# Side-chain edits to a minibinder against a Kribbella HIT domain protein

The target, a HIT domain-containing protein from Kribbella: MPALDPCPFCTRIAEPSELPRSATAAVVADAYPRTPGHLLVVPLSHVGDYFAVPPNVKAEMWALVDSARSHLLANYRPDGWTVRINIGDVAGQTVDHAHIHVVPHYTSRTGNTPDENTPEETCVRSG

The starting design, a 65-residue minibinder: MKVYLLPKKGGSYNIVIVMPENGKEFDEEFEEIVKEEIKELADDDEDFIDEIDVEEFLEIMNILA

The binder's second strand paired with the target strand running from Asp79 to Ile87. Its first helix lay across target Arg34, Thr82, Arg84 and His105, while its second helix and tail met Tyr50 and Trp62. All structures and binding effects here were computed, not measured. Edited residues always belong to the binder, and their contacts to the target.

## Trial 1

L41N replaced a first-helix leucine that only grazed target Arg84 and Asn86. The variant was predicted to bind far more weakly, and no reliable complex emerged. Such light contacts hardly explain this, though the leucine may have supported the binder's own hydrophobic packing.

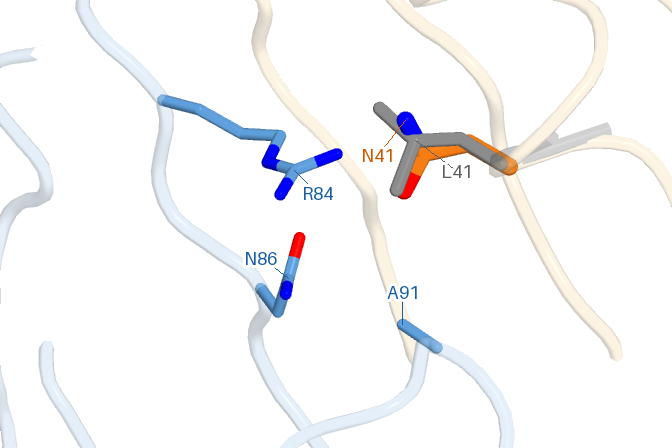
L41N near target Arg84, Asn86 and Ala91, with the old side chain gray, the new one orange and target residues blue, as in all close-ups. Here and below, any dashes link polar atoms that lie close in one sampled model; some don't hold up in repeat predictions, and the text doesn't count them.

## Trial 2

V16I, F30M, L41N and I49L came together. Val16 had rested on target Thr82 and Arg84, Phe30 on Gly80 and His105, and Leu41 lightly on Arg84 and Asn86; Ile49 had no lasting partner. The set was expected to reduce affinity sharply and gave no trustworthy pose. L41N had done that alone, so the other edits could not be judged.

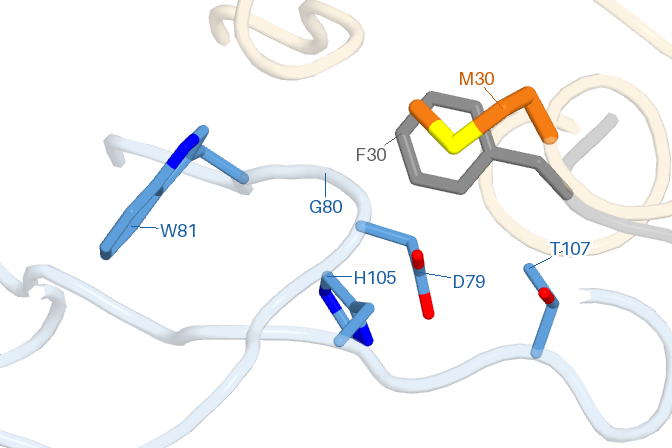
F30M beside target Gly80, Trp81 and His105.

## Trial 3

This trial combined Y13D, P20K, I33M and E37K. Tyr13 had met target Phe51 and paired with Ile87, Pro20 had brushed Asp79 through Trp81, and Ile33 had touched His105. Glu37 had formed salt bridges with Arg34 and Arg84 and hydrogen bonds with Thr82 and His105.

Much weaker binding was predicted, with no dependable placement. A lysine between arginines and an aspartate against a phenylalanine were both plausible causes.

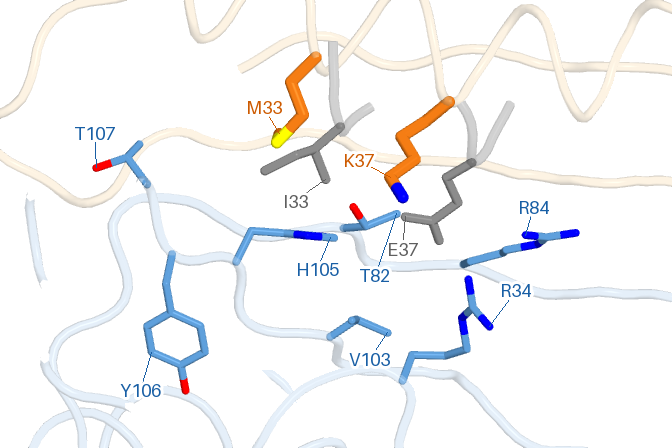
E37K and I33M near target Arg34, Thr82, Arg84 and His105.

## Trial 4

E29K, E37S, E40I and L41F all altered the first helix. Glu29 had hydrogen-bonded to target Ser108, Glu37 had bridged Arg34 and Arg84, Glu40 had paired with Arg34, and Leu41 had skimmed Arg84 and Asn86. The combination was predicted to be strongly deleterious, and the complex could not be modelled with confidence. Stripping acidic groups from a helix facing arginines probably contributed.

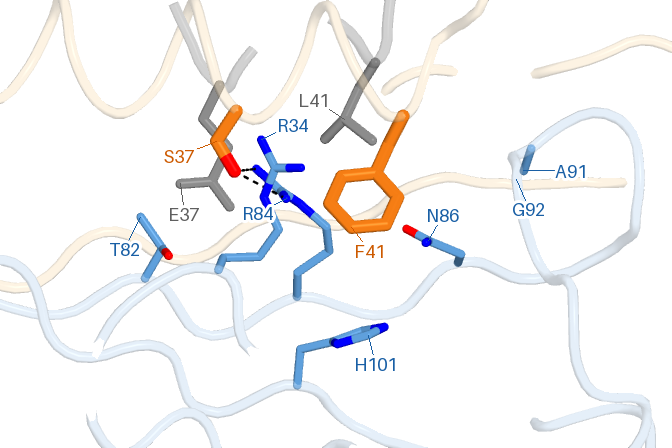
E37S and L41F near target Arg34, Thr82, Arg84 and Asn86.

## Trial 5

The edits were I17E, E25D, E40K and M61Q. Ile17 had packed against target Trp62 and Val83, Glu25 had no regular partner, Glu40 had paired with Arg34, and Met61 had lain on Tyr50 and Ile85. This design was predicted to bind far more weakly, without a credible pose. Polar groups on a hydrophobic patch, or a positive charge facing Arg34, could each have been responsible.

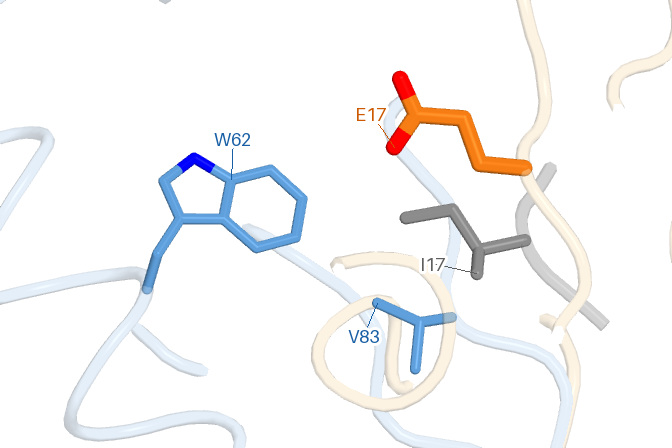
I17E beside target Trp62 and Val83, with the variant superimposed on the earlier design's pose.

## Trial 6

I63L changed a tail residue that leaned on target Trp62. The edit was predicted to be neutral and was not kept. Leucine held that contact and also reached Lys58, suggesting that either aliphatic shape suited the spot.

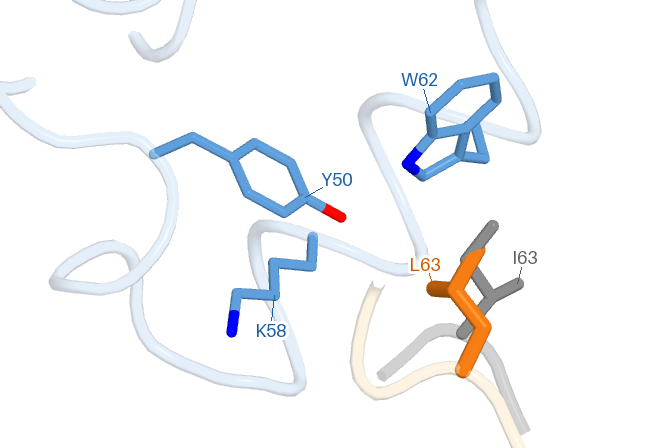
I63L among target Tyr50, Lys58 and Trp62.

## Trial 7

K8Q replaced a first-strand lysine lying against target Val90 and Ala91. It was expected to reduce affinity. Glutamine touched only Ala91, and binder Ser12 lost its hydrogen bond to the backbone of target Ile87, although small contacts appeared elsewhere. Lysine's longer chain may have seated this end of the hairpin better.

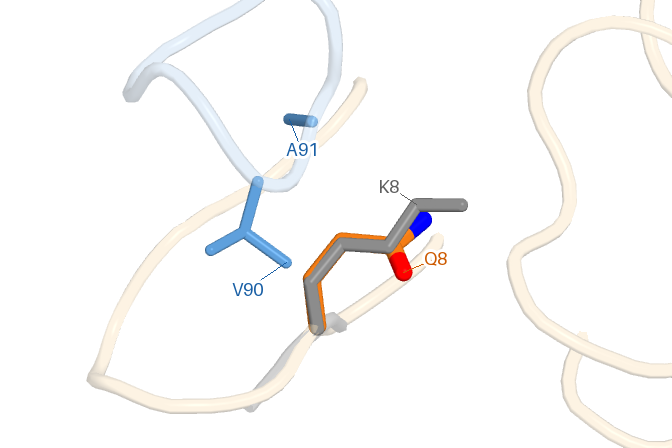
K8Q next to target Val90 and Ala91.

## Trial 8

I60R put a charge in the second helix, where isoleucine had just reached target Phe51. Predicted affinity was essentially unchanged, and the starting design stayed. Arginine found no stable partner, and minor contacts came and went elsewhere, so the position appeared peripheral.

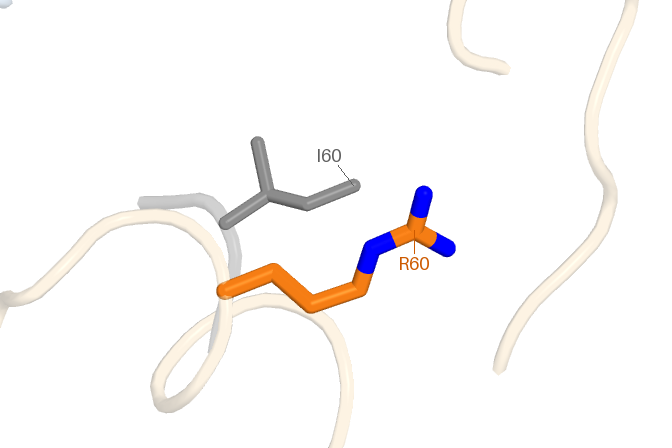
I60R, with no target residue near enough to draw.

## Trial 9

I17V, M19I, E36R and I63L were made together. Ile17 had packed on target Trp62 and Val83, Met19 on Trp81, and Ile63 on Trp62, while Glu36 had only brushed Arg34. The variant was predicted to bind more tightly and became the best design so far, carrying all four edits forward.

Val17 kept its backbone pairing with target Val83 but gave up the side-chain packing. Ile19 still paired with and covered Trp81, Arg36 had no steady partner, and Leu63 added Lys58. Binder Leu41 also settled onto target Arg84. Beta-branched residues favor strands, so Ile19 may have steadied the paired edge, but only I63L had been tested alone, and it had been neutral.

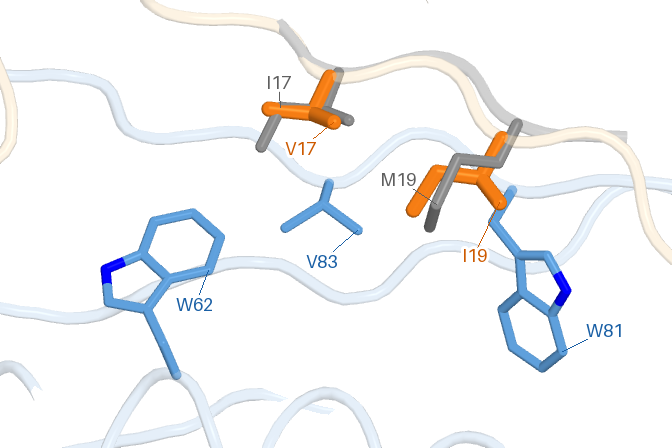
I17V and M19I against target Trp62, Trp81 and Val83.

## Trial 10

V16A shortened a strand residue that sat on target Thr82 and Arg84. A large drop in affinity was predicted. Alanine reached only Arg84, and binder Glu37 lost its hydrogen bonds to target Thr82 and His105. Valine probably both filled space and supported the neighboring polar network.

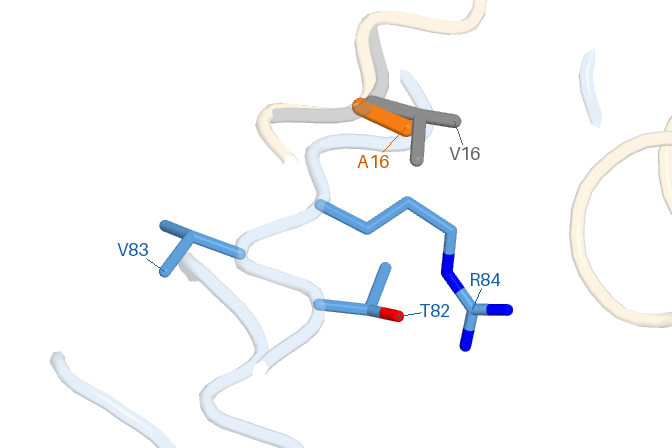
V16A over target Thr82, Val83 and Arg84.

## Trial 11

Y13F removed the hydroxyl from a ring that packed on target Phe51 and Ile87. The edit was predicted to be beneficial and joined the best design so far.

Phenylalanine kept both contacts and the backbone pairing with Ile87. Binder Ile15 gained target Ile85 and binder Met61 gained Trp62, while contacts with Val90 and Phe51 lapsed at binder Lys8 and Ile60. The hydroxyl had formed no hydrogen bond to the target, so a purely nonpolar ring likely suited this greasy patch better.

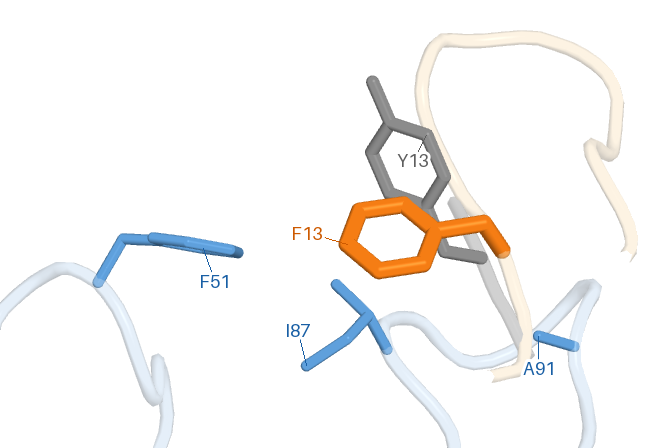
Y13F with target Phe51, Ile87 and Ala91.

## Trial 12

Next came K9E, P20V, E29I and L63M. Lys9 had skimmed target Val90, and Pro20 had skimmed Asp79 and Gly80. Glu29 had touched Thr107 and hydrogen-bonded to Ser108, and Leu63 had met Lys58 and Trp62. Together the edits were expected to reduce affinity greatly.

Ile29 packed on Asp79 and Thr107 but could not bond to Ser108, and Met63 kept only Trp62. Binder Phe30 also came away from target Gly80, Trp81 and His105. The start of the first helix may have lost its anchoring, though no single edit could be blamed.

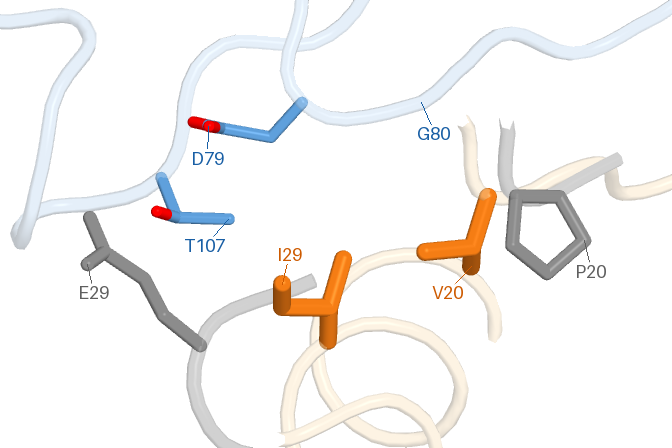
E29I and P20V near target Asp79, Gly80 and Thr107, with the old binder superimposed on the new pose.

## Trial 13

F30D swapped in an acid for the ring covering target Gly80, Trp81 and His105. The resulting design was predicted to bind more weakly. Aspartate merely grazed Asp79, and binder Glu29 lost its bonds to target Ser108. Glycine leaves room that a large ring can fill, which a short, charged side chain presumably could not do.

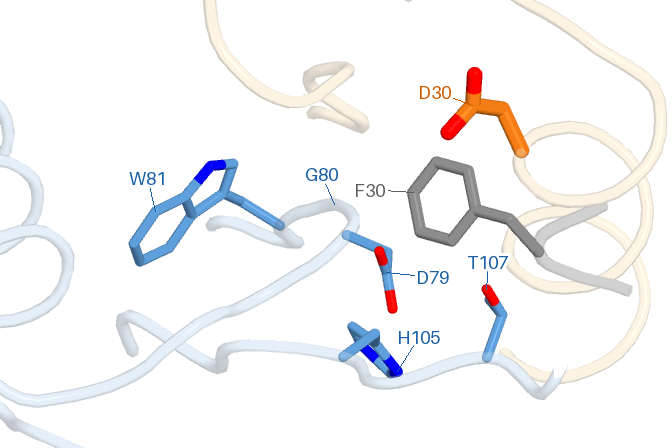
F30D near target Asp79, Gly80, Trp81 and His105.

## Trial 14

F13L, F30Y, E40I and L41M were combined. Phe13 had lain on target Phe51 and Ile87, Phe30 on Gly80, Trp81 and His105, and Leu41 on Arg84; Glu40 had paired with Arg34. The prediction was strongly deleterious.

Leu13 and Met41 kept their partners, but Ile40 could form no salt bridge. Tyr30 hydrogen-bonded to the backbone of Asp79 and Gly80 while leaving Trp81 and His105. The displaced ring and lost charge pair seemed the likeliest causes.

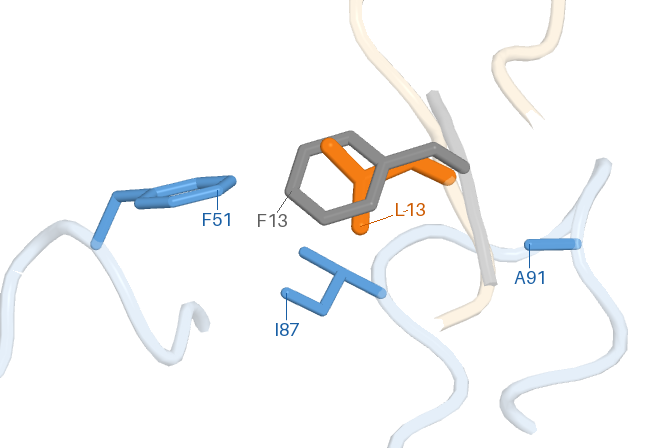
F13L with target Phe51, Ile87 and Ala91.

## Trial 15

I15V trimmed a strand residue that both paired with and packed on target Ile85. No real change in affinity was expected, and the edit was not adopted. Valine lost the packing but kept the backbone hydrogen bonding, which apparently mattered more.

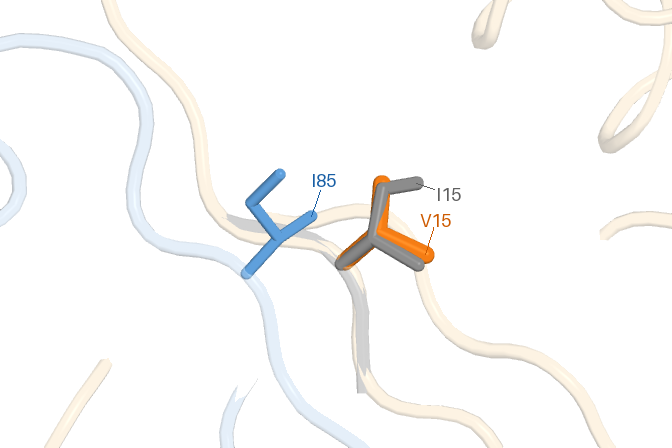
I15V opposite target Ile85.

## Trial 16

This set comprised F13L, E21R, E40D and M61T. Phe13 had packed on target Phe51 and Ile87. Glu21 had formed a salt bridge with Arg69, hydrogen-bonded to Trp81 and paired with the Asp79 backbone. Glu40 had reached Arg34, and Met61 had touched Tyr50, Trp62 and Ile85. Overall the edits were predicted to be neutral, and none was retained.

Arg21 traded Arg69 for a salt bridge with Asp79 and bonded to the backbone of Arg77 and Pro78, despite Arg77's like charge. Leu13 kept its contacts, Asp40 lost Arg34, and Thr61 held only Tyr50. Gains may have offset losses.

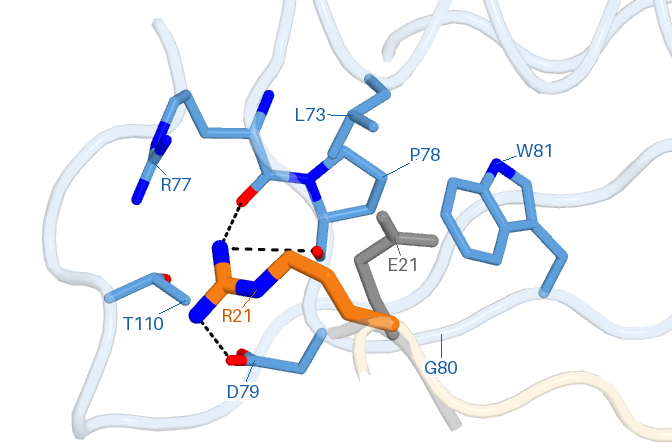
E21R among target Leu73, Arg77, Pro78, Asp79 and Trp81.

## Trial 17

E21R was joined by E29S, M61F and L63F. Glu21 had engaged target Arg69, Asp79 and Trp81, and Glu29 had bonded to Ser108. Met61 had touched Tyr50, Trp62 and Ile85, and Leu63 had touched Lys58 and Trp62. The variant was predicted to bind much more weakly.

Here Arg21 sat near Arg77 without a compensating salt bridge, and Ser29 lost Ser108. Phe61 shifted onto Phe51, while Phe63 lay on Tyr50 and Trp62. Since E21R had been tolerated in other company, the lost Ser108 bonds or the bulky rings were likelier explanations.

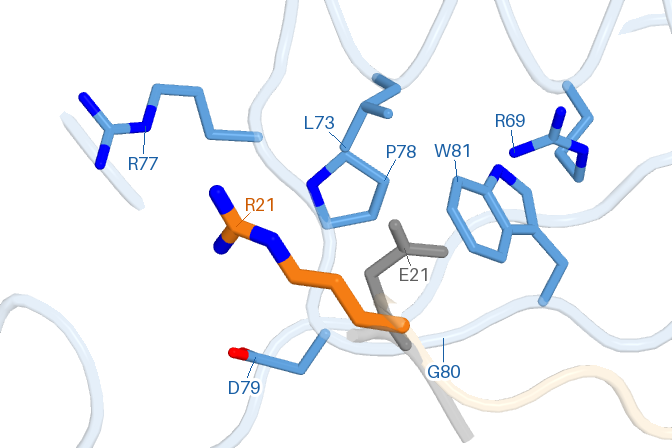
E21R near target Arg69, Arg77, Asp79 and Trp81.

## Trial 18

K8I, S12G, I15V and N62G were applied together. Lys8 had touched target Ala91, Ser12 had bonded to the Ile87 backbone, Ile15 had met Ile85, and binder Asn62 had rested on Phe51 and Lys58. The edits were expected to reduce affinity substantially.

Ile8 reached Val90 as well as Ala91, and Val15 kept its backbone pairing, but both glycines made only glancing contact. With I15V neutral alone, the lost side chains and added flexibility at positions 12 and 62 were reasonable suspects.

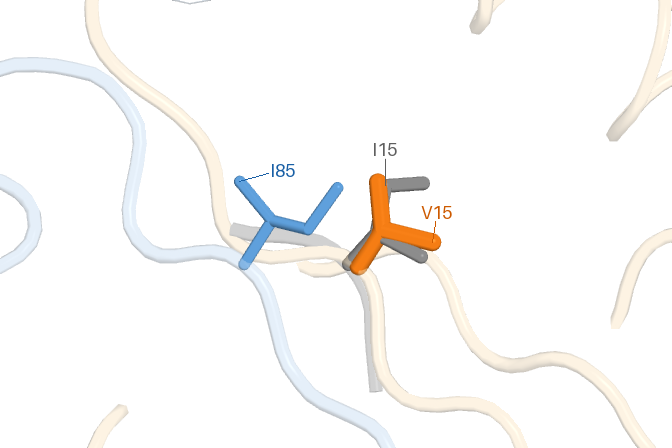
I15V facing target Ile85.

## What this target wants from a binder

The best design overall came from trial 11 and carried Y13F, I17V, M19I, E36R and I63L. It was predicted to bind far more tightly than the start, with a confidently modelled interface.

Its sequence: MKVYLLPKKGGSFNIVVVIPENGKEFDEEFEEIVKREIKELADDDEDFIDEIDVEEFLEIMNLLA

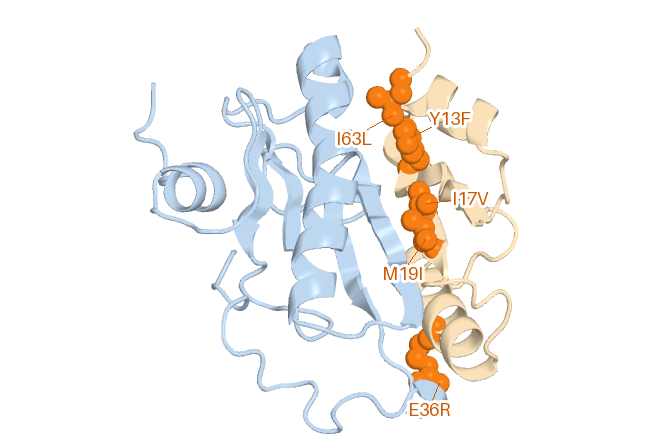
The final complex, with the target pale blue, the binder pale orange and side chains that differ from the start as orange spheres.

The predictions favored a binder strand paired along the target's Asp79 to Ile87 edge and lined with nonpolar side chains. Phenylalanine was preferred over tyrosine at binder position 13, against target Phe51 and Ile87, and valine over alanine at 16. Isoleucine or valine served at 15 and 17, and isoleucine fitted at 19.

On the first helix, they favored keeping Phe30 over target Gly80, Trp81 and His105, along with hydrophobic Leu41. Glu29 facing target Ser108 and Glu37 facing Arg34 and Arg84 also looked worth preserving, although both were changed only in combinations. Lysine was preferred to glutamine at binder position 8, whereas 60 and 63 allowed some variation.

The clearest things to avoid were alanine at 16, aspartate at 30 and asparagine at 41. On weaker evidence, the predictions also disfavored charges on the strand's hydrophobic face, lysines facing the target's arginines, and glycines at 12 and 62.